# Designing a nanobody against a streptococcal DUF960 protein

The target is a DUF960 domain-containing protein from Streptococcus.

Target sequence: MAFTNTKGRYASFGVVTSLPPELIDVFWEILDNNLKDVFTLDTLLTFQLVNNQGQLSFKYYDKYSKTVIVSDYATKFDPFYPEIVQIIDNNGRETIILPYELDIDL

Starting nanobody: QLQLVESGGGLVQAGGSMRLSCAASRNIILYRLGWHRQAPGKQRELVAKIFFSSPNYADSVKGRFTISRDNTKNTVYLQMNSLKVEDTAVYYCAAREDGSLLKYWGQGTQVTVSS

Predicted starting complex, target first:
């Protein structure tokens, strides 16, 4: 099970240049308060930043079901934010990253 | 195992249009999806790929081809406009679950562009 033995938390260059620190922290809060110990987590988590009536919401995609949880925030949606943000667990090194920063060919 | 089945290929005149479809056997929302092609005597090459709403294209097709997806139908599309004879190839649908080394291929569909 992933995200069970945290050694360190990091944000990629793409993330730190695209999101304010307050929103980066929100991903960790969602992971810790809403996902851990509730769902079976894989090593790669996928979040979509969505426009919910002008407000920013975070949509978590569960690998075992279709779509799971929306977290609403009193922060305006900004279309310049990345659409998709991911968190990857490399043996306790947990990194918030953008999809293009994963070096995986199709 | 994910299965991919291409359709929509055939014969078309240069300057014409054609749309390819790729039906997946299960939900594809977390997959990186794309199209490759292989012309006679050439290496297979990436044509277009898409993850969520973010497409990327080979320079040779940019502005002429459009990749899209319909998650409710588990289907990926390639709209090909302004076709050239050099677009003649077998087109393959490809998929990779994000975070996985496992890649899936369809059997291919022939596209032939006549002058």
């Amino acid at each position: 099970m992933a995200f069970t033995n945290t050694k360190g938390r990091y944000a990629s260059f793409g993330v730190v240049t695209s999101l304010p620190p307050e929103l980066i922290d929100v991903f960790w809060e969602i992971l810790d308060n809403n996902l851990k110990d509730v769902f079976t987590l894989d090593t790669l988590l996928t979040f979509q930043l969505v426009n919910n009536q002008g407000q920013l919401s975070f949509k978590y995609y569960d690998k075992y079901s279709k779509t799971v949880i929306v977290s609403d925030y009193a922060t305006k949606f900004d279309p310049f934010y990345p659409e998709i943000v991911q968190i990857i667990d490399n043996n306790g090194r947990e990194t918030i990253i953008l999809p293009y920063e994963l070096d995986i060919d199709l | 195992q994910l299965q991919l089945v291409e359709s929509g290929g055939g014969l078309v005149q240069a300057g014409g249009s054609m749309r390819l479809s790729c039906a997946a056997s299960r939900n594809i929302i977390l997959y990186r999806l794309g199209w490759h092609r292989q012309a006679p005597g050439k290496q297979r090459e990436l044509v277009a790929k898409i993850f969520f709403s973010s497409p990327n294209y080979a320079d040779s097709v940019k502005g002429r081809f459009t990749i899209s997806r319909d998650n409710t139908k588990n289907t990926v599309y390639l709209q090909m406009n302004s076709l050239k004879v050099e677009d003649t190839a077998v087109y393959y649908c490809a998929a990779r679950e994000d975070g996985s080394l496992l890649k899936y291929w369809g059997q291919g569909t022939q596209v032939t562009v006549s002058s």

All structures and binding effects described here are predicted by computation, and none has been measured in a laboratory.

## 1. What do L30Q, S53N and S100I do to the starting nanobody?

They are predicted to destabilize the complex greatly, so the starting design remains the template, the best design so far. In it, L30 of CDR1 rests against target T46, Y61 and K63, S53 of CDR2 hydrogen-bonds to target E83, and S100 of CDR3 has no lasting partner. The variant cannot be placed reliably, perhaps because polar glutamine replaces leucine's hydrophobic packing poorly.

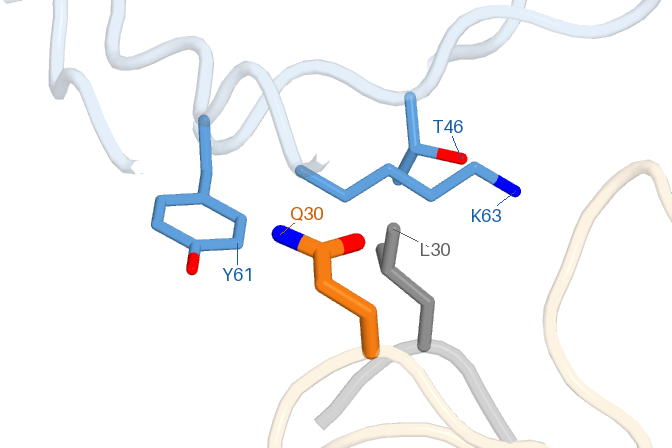
L30Q beside target T46, Y61 and K63, with the old side chain gray, the new one orange and target residues blue. Each close-up shows one of several predicted models, with close polar atoms joined by dashes; the text follows the consensus of the predictions, so the two can differ.

## 2. How does the binder respond to L33M, A95I and R96T?

Predicted affinity is far lower. In the template, R96 of CDR3 lies against target I104 and hydrogen-bonds to the backbone of target D105, while L33 and A95 only graze target L106. Threonine is probably too short to do arginine's job, though there is no dependable model to check.

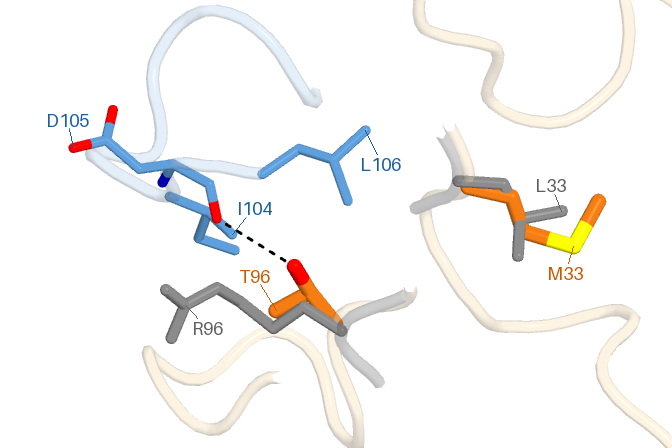
R96T and L33M near target I104, D105 and L106.

## 3. What follows from K49V, F52I and S100V?

The calculation strongly disfavors them and settles on no clear binding position. Of the original residues, only F52 in CDR2 is well engaged, against target T46, Y61 and I84. Branched isoleucine may cover these strand residues less well than a flat ring.

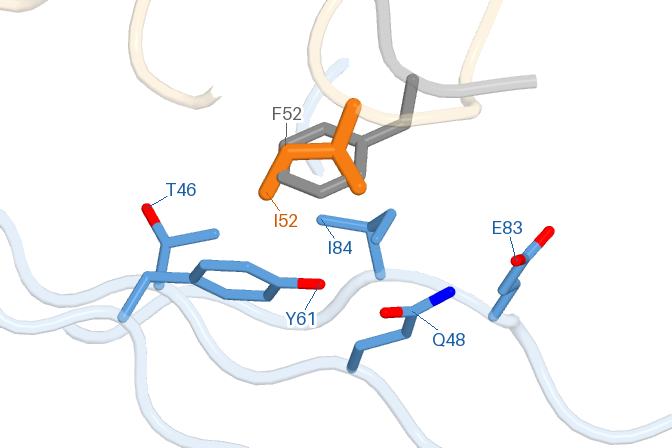
F52I beside target T46, Y61 and I84.

## 4. What is the effect of F51Y and S53N?

Predicted affinity is about the same, and the template stays. Binder Y51 keeps the contact with target P99 and adds a hydrogen bond to target Q86. Binder N53 still hydrogen-bonds to target E83 and now also leans on it. Extra contacts need not bring a net gain.

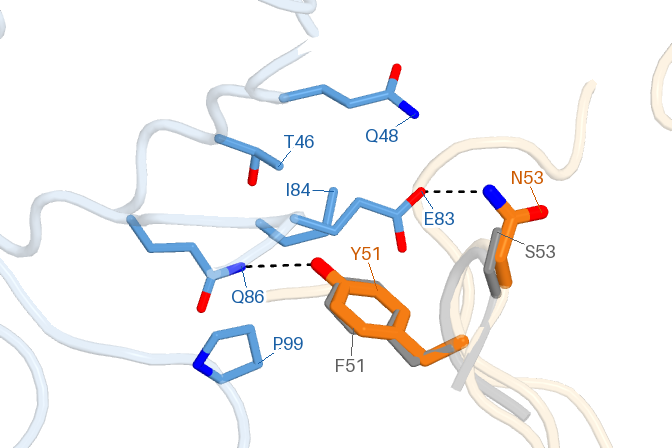
F51Y and S53N with target E83, Q86 and P99.

## 5. How do L30F, G34D and D98R fare?

They are expected to reduce affinity sharply. Template D98 sits against target L44 and hydrogen-bonds to target Q86, and arginine reverses its charge while adding bulk. L30F enlarges a packed side chain, and G34D puts a charge near target L106. Without a trustworthy structure, any of them could be responsible.

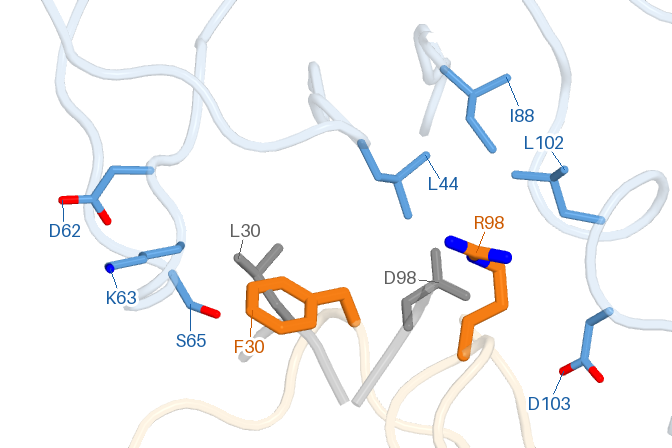
D98R and L30F among target L44, K63 and D103.

## 6. What happens with N27E, F52Y and D98S?

They are predicted to boost binding, and this becomes the template. Where N27 had no stable partner, E27 hydrogen-bonds to target Y61 and forms a salt bridge with target K66. Binder Y52 keeps a ring against target T46 and I84, trading target Y61 for Q48. The smaller S98 retains the bond to target Q86 but leaves target L44.

Elsewhere, binder K49 gains a salt bridge with target D105, while binder R32 and H36 lose hydrogen bonds to the target backbone. The new charge pairs plausibly help, but no single mutation can be credited.

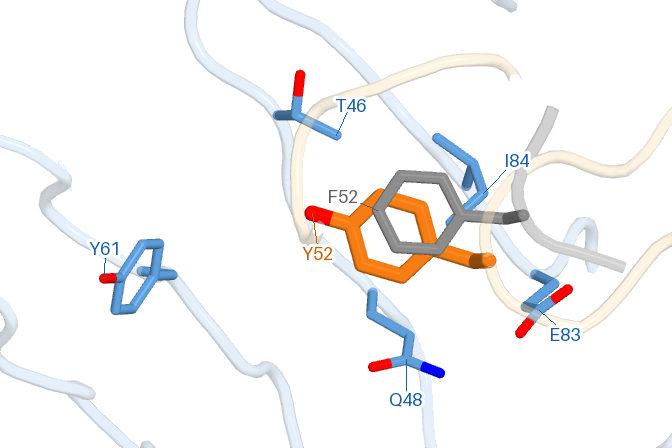
F52Y with target T46, Q48, Y61 and I84.

## 7. What do L30V and Y52R bring?

Predicted affinity is much lower, with no reliable placement. Valine shortens the side chain that meets target Y61 and K63. Arginine replaces the ring over target T46, Q48 and I84 with a flexible, charged chain that probably fits less snugly.

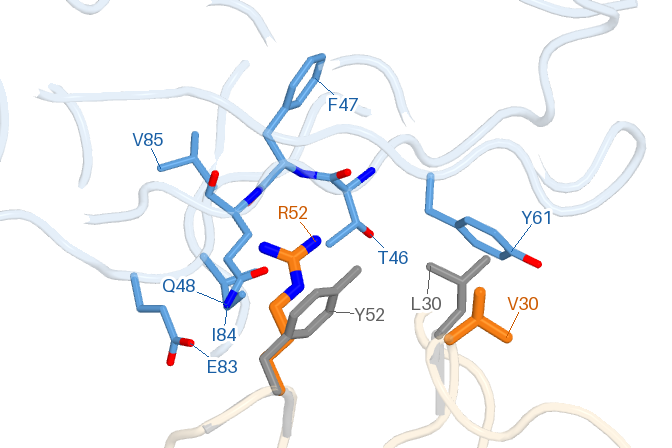
Y52R and L30V overlaid on the earlier design's pose, near target T46, Q48, Y61 and I84.

## 8. How do K49Y and R96I affect the complex?

They are predicted to destabilize it greatly. Binder Y49 contacts target L106 but gives up the salt bridge with target D105, while I96 touches target I104 and L106. Both mutations remove a positive charge beside the target's acidic tail, and hydrophobic contact apparently does not compensate.

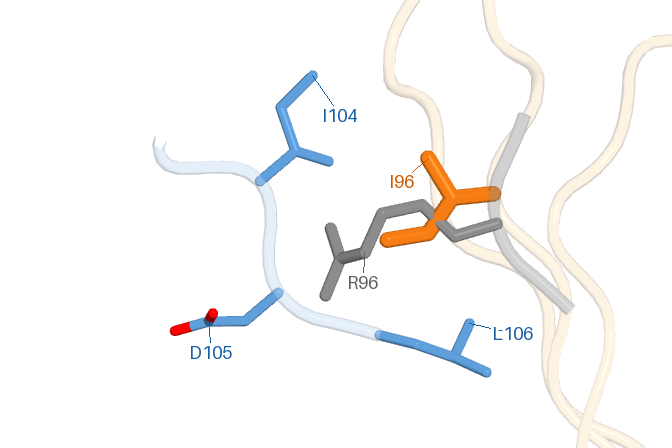
R96I beside target I104, D105 and L106.

## 9. Where do Y52K and R96L lead?

The pair is strongly disfavored by the calculation, and its binding position is uncertain. Lysine removes the ring that covers target T46, Q48 and I84. Leucine could in principle still meet target I104, but lacks arginine's charge and hydrogen-bonding tip.

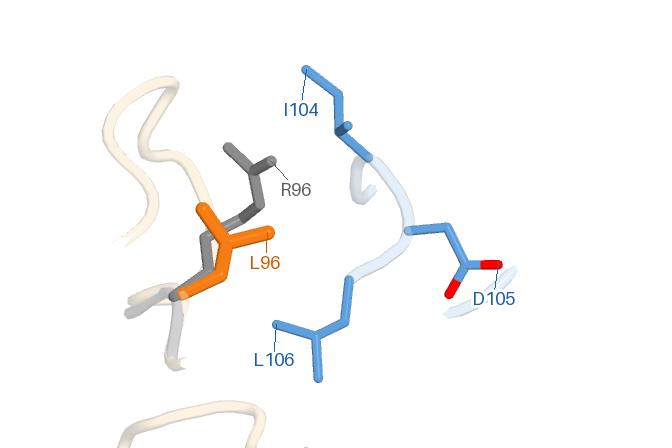
R96L overlaid on the earlier design's pose, beside target I104, D105 and L106.

## 10. What comes of R32H and K103L?

They are expected to enhance affinity, and both join the template. Binder R32 only brushed target P99, I104 and L106, and H32 brushes just the last. In CDR3, L103 contacts target L106 as lysine did, and binder K49 shifts its packing from target D105 to L106. Shedding two positive charges near a hydrophobic residue may help, but these small contact changes do not settle the reason.

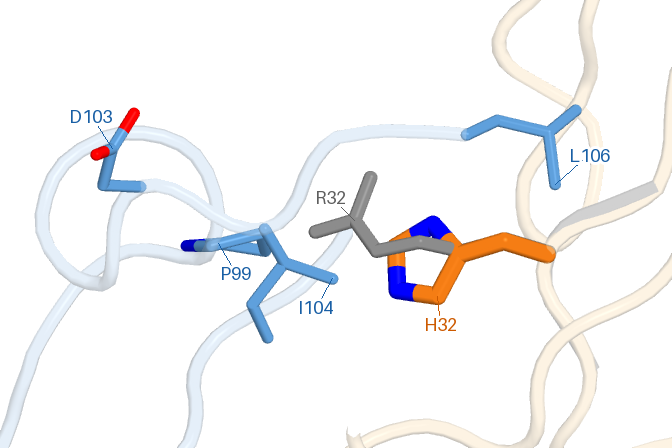
R32H near target P99, D103, I104 and L106.

## 11. What do E27D and L30W do in CDR1?

They are predicted to diminish binding greatly. Binder D27 keeps its charge but loses the hydrogen bond to target Y61 and the salt bridge with target K66, presumably because it is a carbon shorter. The bulkier W30 meets target Y61 and K63 just as leucine did, and binder L103 loses target L106.

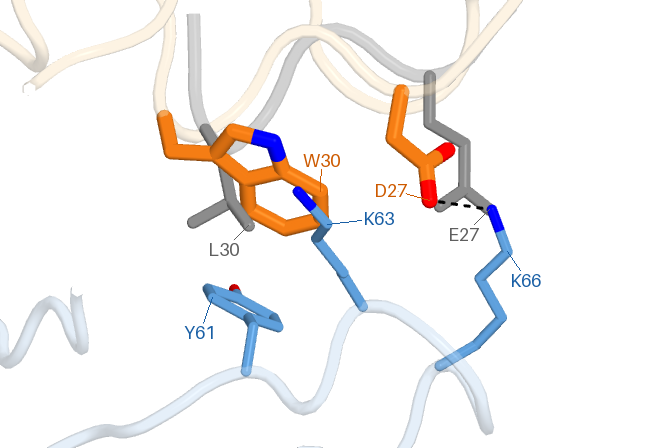
L30W and E27D beside target Y61, K63 and K66.

## 12. How does the template take E27N, H32R and S98D?

Predicted affinity is far lower, and no convincing complex emerges. All three restore starting residues. Neutral N27 cannot form a salt bridge with target K66, and D98 returns a charge to the position facing target Q86. Residues that allowed a defined complex earlier need not do so in a changed background.

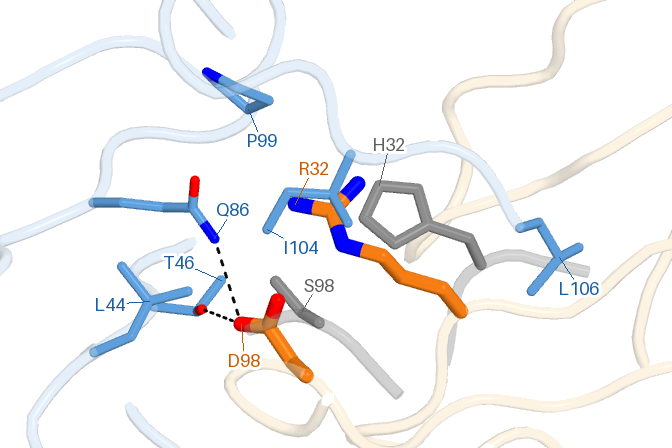
S98D and H32R near target L44, Q86, P99 and L106.

## 13. What if H32R and S98D come with S54D?

This set is expected to reduce affinity steeply, and its structure is uncertain. Template S54 hydrogen-bonds to target E83 through both backbone and side chain. An aspartate there would face a like charge, so repulsion is a reasonable suspect alongside the two reversions.

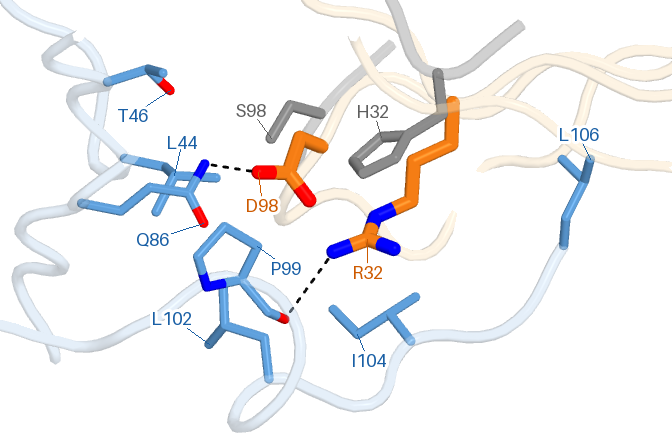
S98D and H32R among target Q86, P99, I104 and L106.

## 14. What about E27N, S53T and S98D?

The calculation strongly disfavors them and cannot position the binder with confidence. E27N removes the charge paired with target K66, and S53T adds a methyl group where serine bonds to target E83. Steps 12 to 14 share S98D, which may sit badly near the target's acidic tail, but none isolates it.

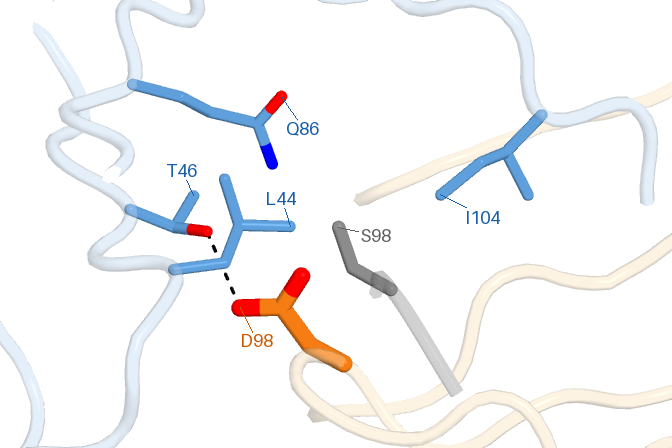
S98D with target L44, T46, Q86 and I104.

## 15. What results from F51T, A95V and S98I?

They are predicted to destabilize the complex severely, leaving no dependable model. Template F51 spans target T46, I84 and the helix residue P99, probably too much surface for threonine. I98 lacks a hydroxyl for bonding to target Q86, and V95 adds bulk near target L106.

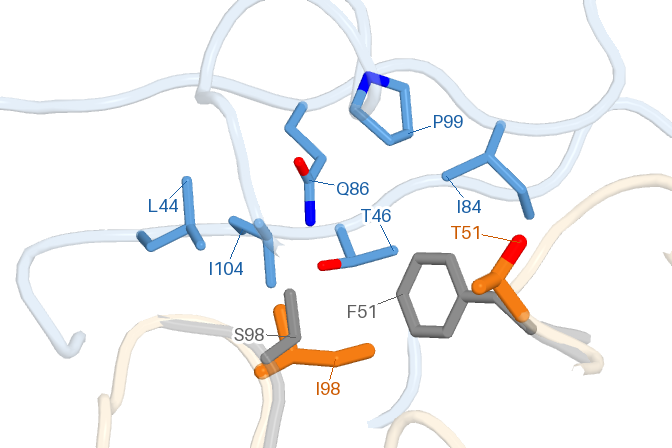
F51T and S98I overlaid on the earlier design's pose, near target T46, I84, Q86 and P99.

## 16. How do Y52L and S54Y play out in CDR2?

Predicted affinity is much lower, and the binding arrangement is unresolved. Leucine keeps position 52 hydrophobic but offers no ring to target T46, Q48 and I84. Tyrosine at 54 may crowd the close approach to target E83.

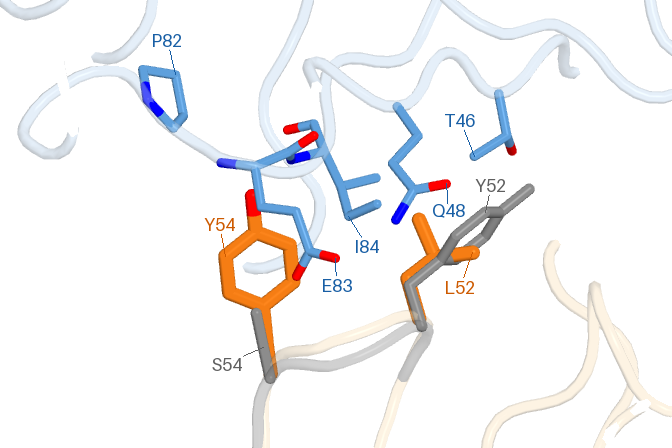
Y52L and S54Y overlaid on the earlier design's pose, near target T46, Q48, E83 and I84.

## 17. What do H32R and F51Y do together?

They are predicted to diminish binding, though less drastically. Binder R32 forms salt bridges with target D103 and D105, and Y51 hydrogen-bonds to target Q86. However, binder E27 loses its bond to target Y61, and binder K49 and L103 both leave target L106. These losses may outweigh the gains. F51Y was part of a neutral pair in step 4, which points tentatively to H32R.

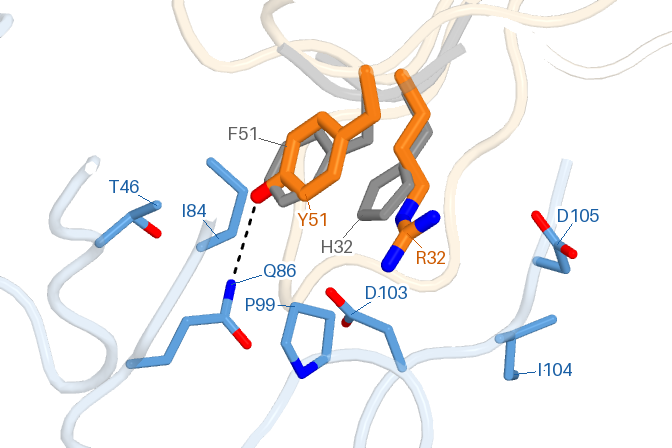
F51Y and H32R with target Q86, P99, D103 and D105.

## 18. What changes with L33K, S54T and P55T?

The trio is favored by the calculation and becomes the template. Binder T54 preserves serine's hydrogen bonds to target E83, K33 still only skims target L106, and T55 has no steady partner. Elsewhere, binder H32 now lies against target D103 and hydrogen-bonds to it, L30 regains target T46, and L103 loses target L106. The benefit may therefore be indirect, through a change in how the loops sit.

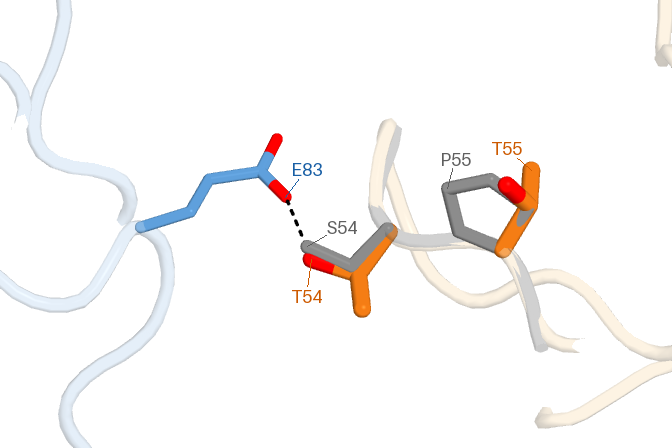
S54T and P55T near target E83.

## 19. What is the outcome of I29V and G34F?

They are expected to reduce affinity greatly, so the template stands. Binder V29 still contacts target Y61, and F34 only grazes target D105. Binder R96 gains a salt bridge with target D103 but leaves target I104, while binder K49 and A94 lose target L106. A ring in place of glycine probably displaces the target's tail.

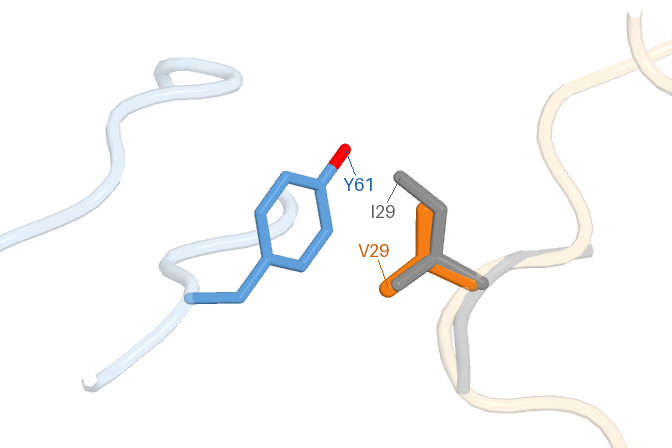
I29V beside target Y61.

## The resulting design and what the target wants

The best design comes from step 18, and its predicted affinity is far higher than the starting nanobody's. It carries N27E, R32H, L33K, F52Y, S54T, P55T, D98S and K103L, and its interface is modelled with confidence.

Final sequence: QLQLVESGGGLVQAGGSMRLSCAASREIILYHKGWHRQAPGKQRELVAKIFYSTTNYADSVKGRFTISRDNTKNTVYLQMNSLKVEDTAVYYCAARESGSLLLYWGQGTQVTVSS

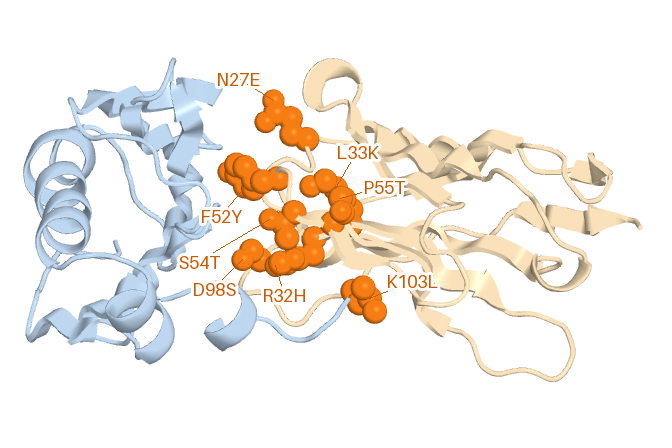
The final complex, with the target pale blue, the binder pale orange and side chains that differ from the start as orange spheres.

Because mutations always came in groups, the preferences at single positions are inferences. Along the target's strands, the predictions favor a long acidic side chain at binder position 27 to reach target Y61 and K66, with aliphatic I29 and L30 against target Y61. In CDR2, they favor aromatic rings at 51 and 52 over target T46, Q48, I84 and P99, then small, uncharged hydrogen-bonding residues at 53 and 54 for target E83.

Around the target's tail, D103 to L106, they favor positive K49 and R96, histidine at 32, and a serine at 98 that bonds to target Q86 and D103. Binder H36 and A94 meet target L106 and binder E97 pairs with target K63, though these three were never varied.

The predictions argue against losing either CDR2 ring, shortening E27, replacing L30, K49 or R96, placing acids at 54 or 98, restoring arginine at 32, or filling the space at G34 with a bulky or charged side chain.